# Minibinder mutations against a Microbacteriaceae metallopeptidase family protein

The target was a metallopeptidase family protein from Microbacteriaceae.

Target sequence: MNTRRDLFEATVRASADYLVDLWPHELASLTIDVLPMPDQPEQVEGVARWRVVPSRMRVVLFRIPIERMSRLHRDDDWHRRLMVESCVFRAVGELIGKDPWELAPDRFRHG

Starting binder sequence: VSERVELTPEQKARLSAVLAVMKRDDPDGEDARLTREWIEEMAGKGARALEAALRYLEEDVLLSEELARNQ

Computed backbone of the complex, before any changes:
């Protein structure tokens, strides 16, 4: 059991729940999956840290690349959670065509 | 289903170099282990998936090194 991985997944759930509460009709069938690395790297351009599947209202997050960015900026629990939350907001925004600051104006300031 | 491929000596060297960089920020070695498992899984899918996985991994690590340098 990896406590850091557990914290990552808990942050994803909390961020998703927050967004669903704000946009219940748009995100009613939202599904967020977490993988350690891209499942289809041949279909990824650049260093995409997530992919979206609009036909399924689905986001797939790639944990290891996301956590790498978090560790490079600030290495404490608060900043790690902020980075993960930002990724969730950006991915869901991409899914439904909203900028992250439109999606969650009270939470998202800088990416 | 594609035949399982083995990493070439060049691909093994690339993987080893990237994993060495990753381990500087991976105190338990968990992410390096999962990354190695992922590379093996992609090799099981075929040469195209394997090379794509190695390129993604290299770009992720190099981008992270550039961001760290700019801090």
């Amino acid at each position: 059991m990896n406590t850091r991985r557990d914290l990552f997944e808990a942050t994803v759930r909390a961020s998703a729940d927050y967004l669903v509460d704000l946009w219940p009709h748009e995100l009613a069938s939202l599904t967020i999956d977490v993988l350690p690395m891209p499942d289809q790297p041949e279909q990824v351009e650049g260093v995409a840290r997530w992919r979206v599947v609009p036909s399924r209202m689905r986001v797939v997050l790639f944990r290891i690349p996301i956590e790498r960015m978090s560790r490079l900026h600030r290495d404490d629990d608060w900043h790690r959670r902020l980075m993960v939350e930002s990724c969730v907001f950006r991915a869901v925004g991409e899914l439904i065509g909203k900028d992250p600051w439109e999606l969650a104006p009270d939470r998202f300031r800088h990416g | 289903v594609s035949e399982r491929v083995e990493l070439t000596p060049e691909q093994k060297a690339r993987l080893s170099a990237v994993l060495a960089v990753m381990k500087r920020d991976d105190p338990d070695g968990e992410d390096a282990r999962l990354t190695r498992e992922w590379i093996e899984e992609m090799a099981g899918k075929g040469a195209r998936a394997l090379e794509a996985a190695l390129r993604y991994l290299e770009e992720d690590v190099l981008l992270s090194e550039e961001l760290a340098r700019n801090q």

All structures and binding outcomes here were predicted by computation, and none was measured in an assay.

## Variant 1: M22Q, D25T, E59R, S64E

Applied to the starting design, M22Q, D25T, E59R and S64E favored predicted binding, and this variant became the template. Binder Q22 kept methionine's packing against target R68 and added a backbone hydrogen bond to it, while T25, in the following loop, hydrogen-bonded to target R68 and R71. In helix 3, E64 replaced serine's packing against target R68 with a salt bridge, and R59 bonded to the backbone of target G46, which glutamate had only grazed. Supplying polar partners for the arginines probably helped, although no mutation was tested alone.

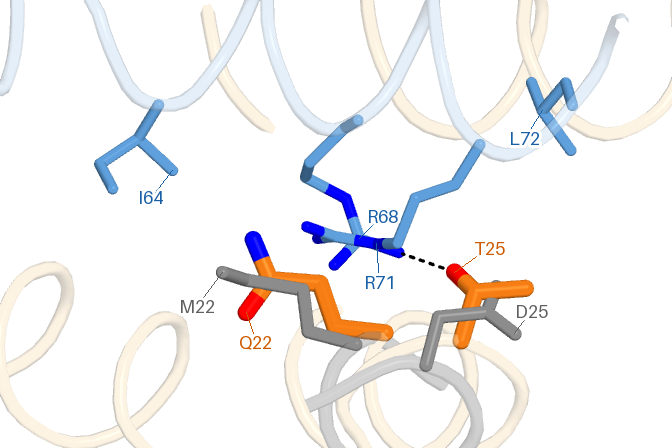
Binder D25T and M22Q beside target I64, R68, R71 and L72, with old side chains in gray, new ones in orange and target residues in blue. The close-ups each come from a single predicted structure, whose polar contacts are dashed; the text counts only contacts that most of the models share.

## Variant 2: E30Y, W38F, R48H, A53V

For E30Y, W38F, R48H and A53V, the predicted call was far worse, so the template stayed. The variant could not be placed reliably on the target. In the template, binder E30 formed salt bridges with target R4 and R63, W38 lay against target M37, P38 and P41, R48 touched target E42, and A53 met target P41. Phenylalanine could not have repeated tryptophan's hydrogen bond to the target P38 backbone, one of several possible costs.

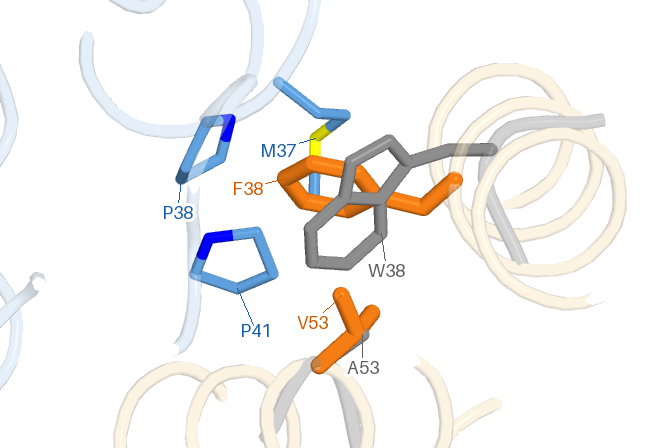
Binder W38F and A53V overlaid on the template's pose, near target M37, P38 and P41.

## Variant 3: E30I, L63E

For the E30I and L63E variant, binding was expected to be far weaker than the template's. In helix 2, binder I30 touched target N2 but gave up the salt bridges to target R4 and R63. In helix 3, E63 traded leucine's contact with target V47 for a salt bridge to target R49. Hydrogen bonds from binder Q22 and T25 to target R68 also disappeared. The new charge pair apparently did not repay the losses, and neither mutation was kept.

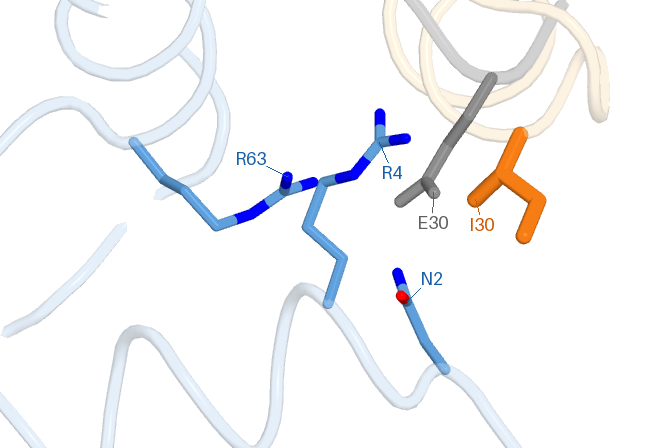
Binder E30I with target N2, R4 and R63.

## Variant 4: V21W, W38Y

With V21W and W38Y in place, predicted binding rose, and both entered the template. In helix 2, binder Y38 lost tryptophan's contact with target P41 but preserved the packing against target M37 and P38 and the hydrogen bond to the latter's backbone. Tyrosine, like tryptophan, combines an aromatic face with a donor. Binder W21 in helix 1 only brushed target R68. These contacts did not explain the gain well, which may have come from helix 3, where binder L57 now met target M37 and R59 bonded to the target V44 backbone.

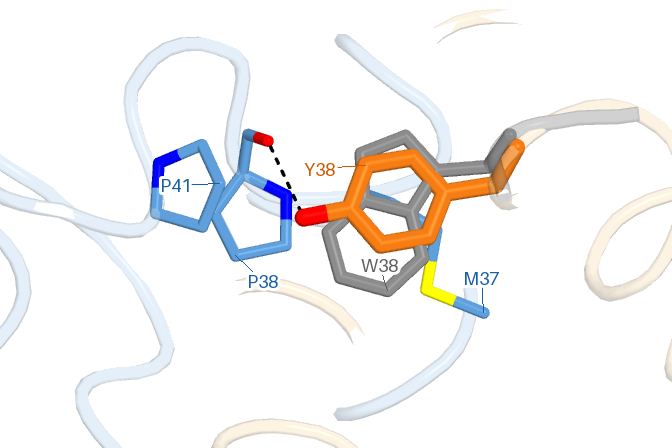
Binder W38Y beside target M37, P38 and P41.

## Variant 5: T25R, T35R, A52S, R59W

Modelled engagement of the target by the T25R, T35R, A52S and R59W variant waned sharply, and it was dropped. With no dependable complex, only the template offered clues. There, binder T25 bonded to target R68 and R71, T35 grazed target M37, A52 rested against target P41 and E42, and R59 bonded to the backbone of target V44 and G46. An arginine at binder position 25 may have been repelled by the target's arginines, and rigid tryptophan was unlikely to reproduce the bonds of R59.

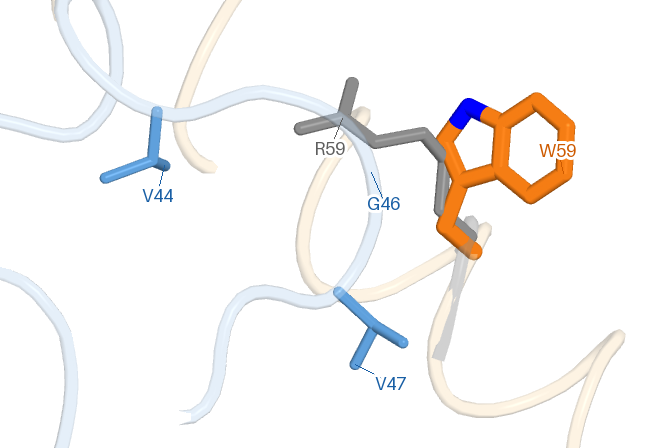
Binder R59W near target V44, G46 and V47.

## Variant 6: W21M, D28Y, Y56K, R59L

After W21M, D28Y, Y56K and R59L, the binder showed a large loss in predicted affinity, leaving the template unchanged. Its bound position was uncertain. Binder Y56 in helix 3 had nestled among target P38, V44, V47 and P65 while bonding to the target A48 backbone, a largely nonpolar site that probably suited lysine poorly. D28Y also removed the charge paired with target R4, and R59L removed side-chain donors. Binder W21 had little contact to lose.

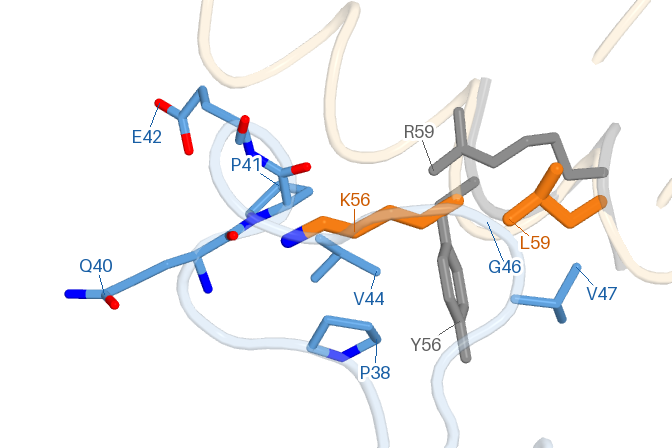
Binder Y56K and R59L superimposed on the template's pose, with target P38, P41, V44, G46 and V47.

## Variant 7: D31S, R59Y

Applied to the template, D31S and R59Y strongly disfavored predicted binding and were not retained. Binder D31 in helix 2 had formed salt bridges with target R4, R68 and R71, whereas serine scarcely reached R68. Binder Y59 still lay against target G46 but lacked arginine's hydrogen bonds. The backbone bonds from binder T25 to target R68 and R71 went too, suggesting that the aspartate had helped hold those arginines in place.

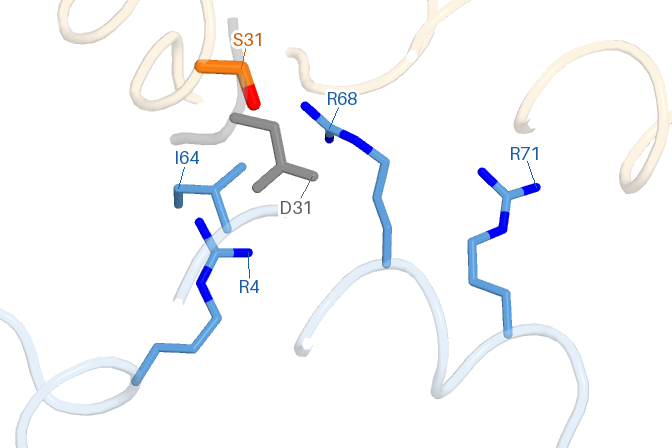
Binder D31S among target R4, I64, R68 and R71.

## Variant 8: D31Q, Y38V, L57F, E64D

The computed verdict on D31Q, Y38V, L57F and E64D was far worse, and the template stood. No trustworthy binding geometry emerged. Binder Q31 lacked the charge that had matched the target's arginines, and V38 lacked the ring and hydroxyl used at target M37 and P38. Phenylalanine at position 57 may have crowded target M37, while the shorter D64 may have fallen short of target R68.

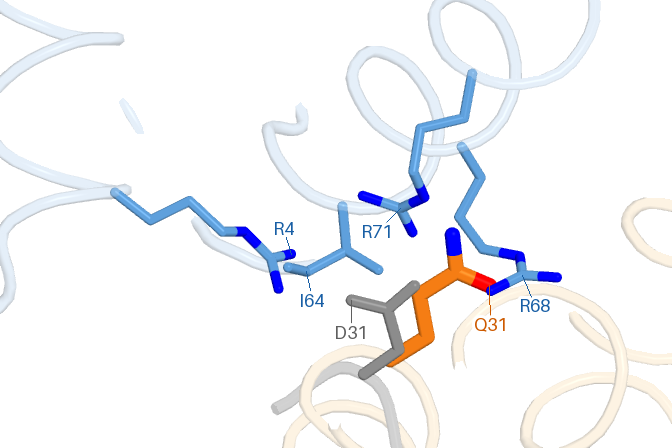
Binder D31Q placed on the template's pose, with target R4, I64, R68 and R71.

## Variant 9: R48K, A52Y, Y56V, Q71W

The R48K, A52Y, Y56V and Q71W variant was expected to bind much more weakly than the template and was discarded. Its placement was unresolved. Valine at binder position 56 was probably too small to span target P38, V44, V47 and P65, while Y52 put a large ring where alanine had fitted against target P41 and E42. In the template, the binder's terminal Q71 had bonded to the target L72 backbone, and R48 had hardly met target E42.

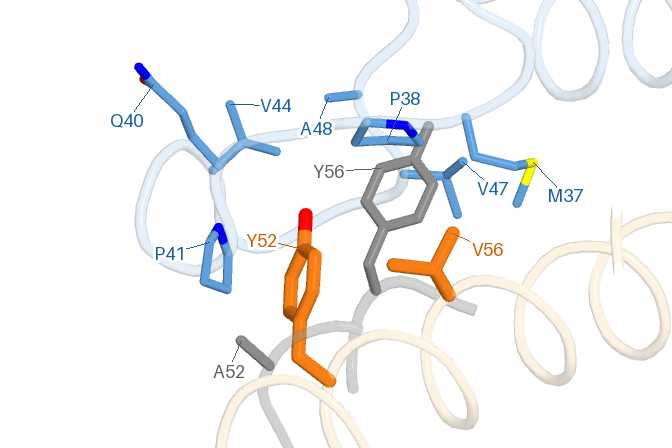
Binder Y56V and A52Y with target M37, P38, Q40, P41, V44, V47 and A48.

## Variant 10: D28V, A53K

With D28V and A53K in place, predicted binding fell steeply, and neither was carried forward. The complex was too uncertain to show new contacts. Valine could not replace the salt bridge from binder loop residue D28 to target R4. In helix 3, lysine brought a long, charged chain to the spot where a methyl group had met target P41. Either could have caused the loss.

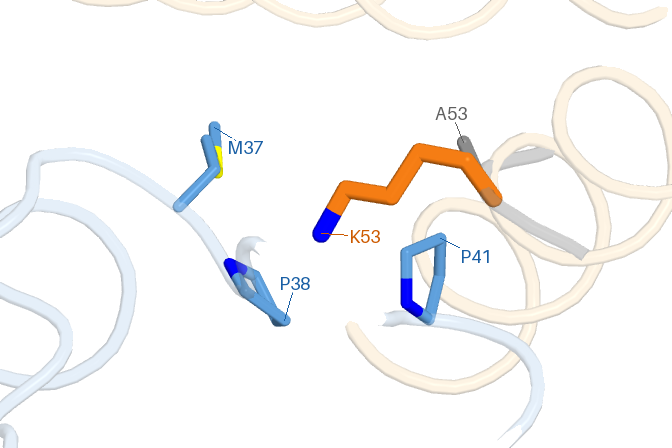
Binder A53K overlaid on the template's pose, beside target M37, P38 and P41.

## Variant 11: D60N, L67I

Predicted engagement by the D60N and L67I variant intensified, and it became the template. Both mutations lay in helix 3. Binder D60 had only skimmed target V47, P65 and R68, whereas N60 settled against V47, plausibly because a neutral amide is easier to bury beside valine than a carboxylate. Binder I67 packed against target M69, where leucine had held no consistent contact in the template. Binder K45 also recovered an earlier hydrogen bond to the target D39 backbone.

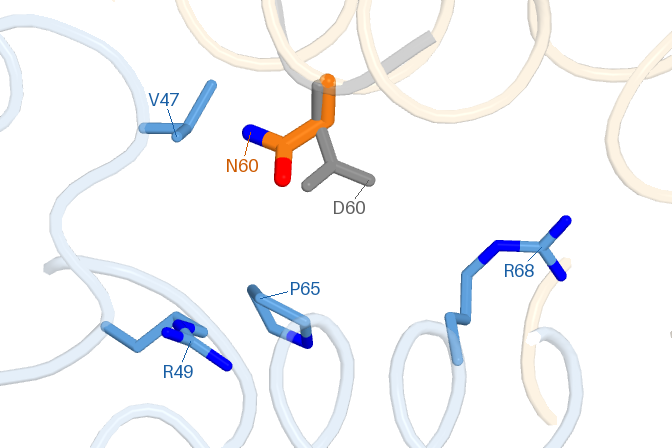
Binder D60N near target V47, R49, P65 and R68.

## Variant 12: D26V, N60G

After D26V and N60G, the binder lost predicted affinity relative to the template, which was kept. Binder V26 packed against target R71, but neighboring T25 lost its backbone bond to that arginine. Glycine at position 60 left target V47 almost untouched and may also have loosened helix 3. The added loop contact seemed insufficient to offset these costs.

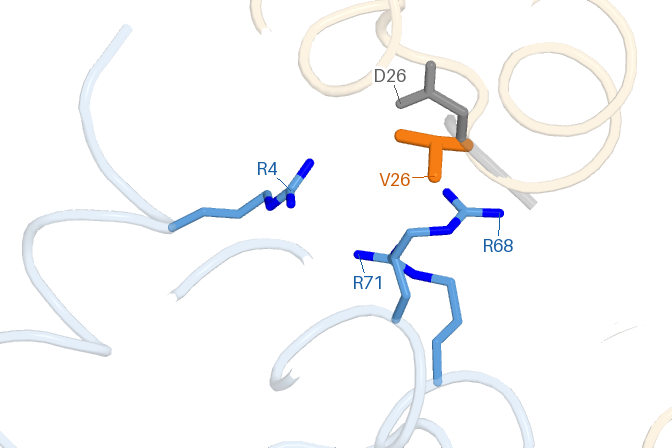
Binder D26V with target R4, R68 and R71.

## Variant 13: L63I, I67F

Applied to the template, L63I and I67F were predicted to be roughly binding-neutral and were not adopted. Binder F67 extended beyond target M69 to L72 and H73, while I63 held target V47 but released M69. Binder R59 also lost its bond to target V44. Gains and losses may have cancelled, or this end of helix 3 may simply have accepted several hydrophobic shapes.

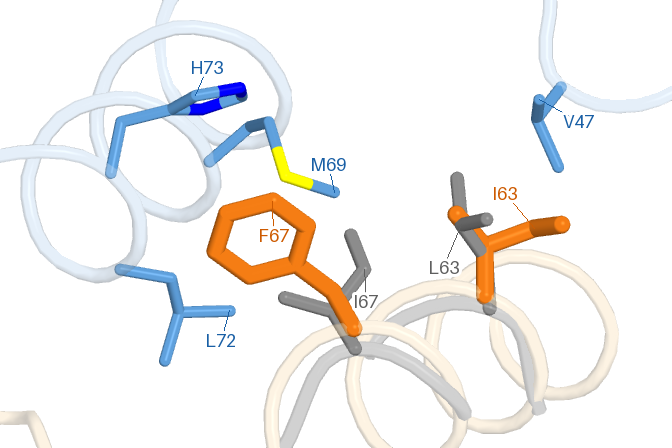
Binder I67F and L63I beside target V47, M69, L72 and H73.

## Variant 14: Q22S, D28Q, M42Y, A52L

For Q22S, D28Q, M42Y and A52L, the prediction was far worse, so the template remained. Binder S22 gained a hydrogen bond to target R68, and Y42 bonded to the backbone of target D39 and Q40. However, Q28 lost the salt bridge to target R4, L52 lost alanine's contact with target P41, and binder D31 came away from target I64. The new hydrogen bonds apparently could not compensate, even with binder D26 now pairing with target R4.

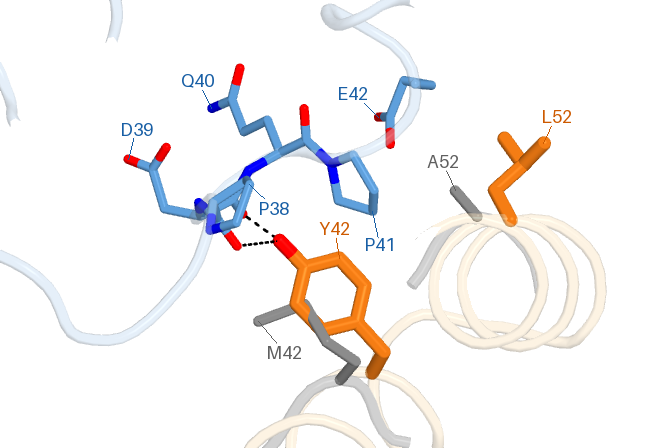
Binder M42Y and A52L along target P38, D39, Q40, P41 and E42.

## Variant 15: E30L, L34V

For the E30L and L34V variant, expected binding was about on par with the template's, and the template was retained. In helix 2, binder L30 still packed against target R4 but gave up a hydrogen bond to target N2 and a salt bridge to target R63. Binder V34 kept target I64 and added P36. The charge at position 30 therefore looked dispensable, although valine may have masked a cost.

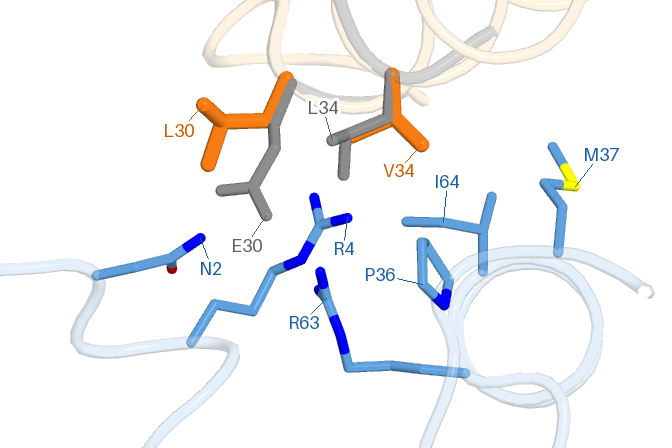
Binder L34V and E30L with target N2, R4, P36, M37, R63 and I64.

## Variant 16: E30W, K45Y

With E30W and K45Y in place, computed binding fell, and both were set aside. Like leucine, tryptophan at binder position 30 kept only the packing against target R4. Further along helix 2, Y45 lost lysine's bond to the target D39 backbone and found no lasting partner, and binder Q71 lost its bond to target L72. Since leucine had been tolerated, these losses or tryptophan's bulk seemed likelier causes than the missing acid.

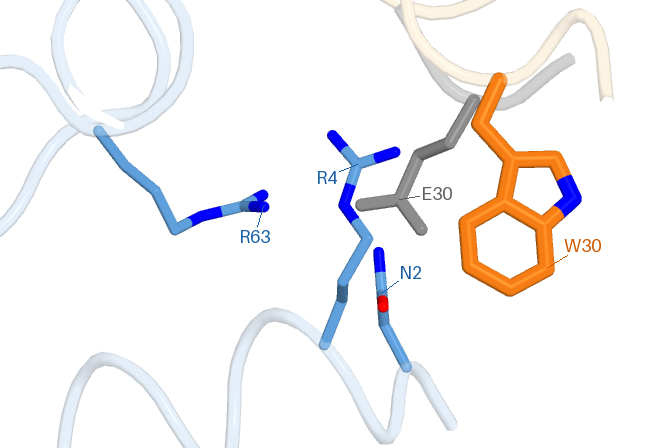
Binder E30W near target N2, R4 and R63.

## The final design

Variant 11 was the best overall, carrying V21W, M22Q, D25T, W38Y, E59R, D60N, S64E and L67I. It was predicted to bind far better than the starting design, with a confidently modelled interface.

Final binder sequence: VSERVELTPEQKARLSAVLAWQKRTDPDGEDARLTREYIEEMAGKGARALEAALRYLERNVLLEEEIARNQ

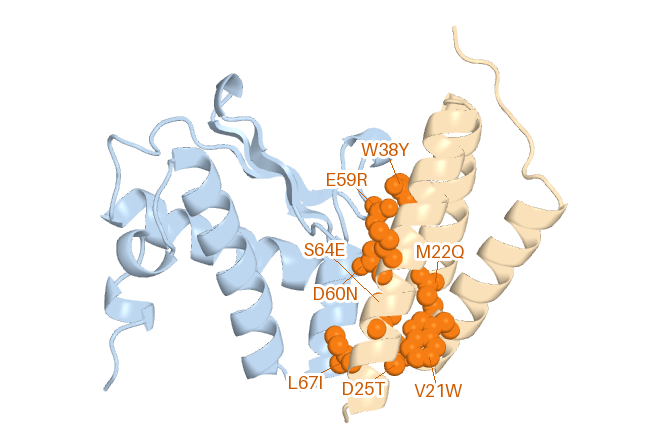
The final complex, with the target in pale blue, the binder in pale orange and side chains that differ from the start as orange spheres.

## What the predictions favored

Every variant combined mutations, so preferences at single positions remained inferences. Facing target R4, R68 and R71, the predictions favored acids at binder positions 28, 31 and 64, supported by polar Q22 and T25. Every variant that removed the charge from D28 or D31 fared far worse, whereas E30 could become leucine alongside L34V.

Along the target stretch from M37 to A48, they favored aromatic side chains able to hydrogen-bond, as in binder Y38 and Y56, and long donors such as K45 and R59 that reached the target backbone. Alanine suited binder positions 52 and 53 against target P41. Neutral N60 and hydrophobic residues at 63 and 67 suited target V47 and M69.

The changes to avoid were those that recurred in the largest predicted losses: neutralizing binder D28 or D31, enlarging A52 or A53, removing the donor at 38 or the ring at 56, and replacing R59 with an aromatic or aliphatic side chain.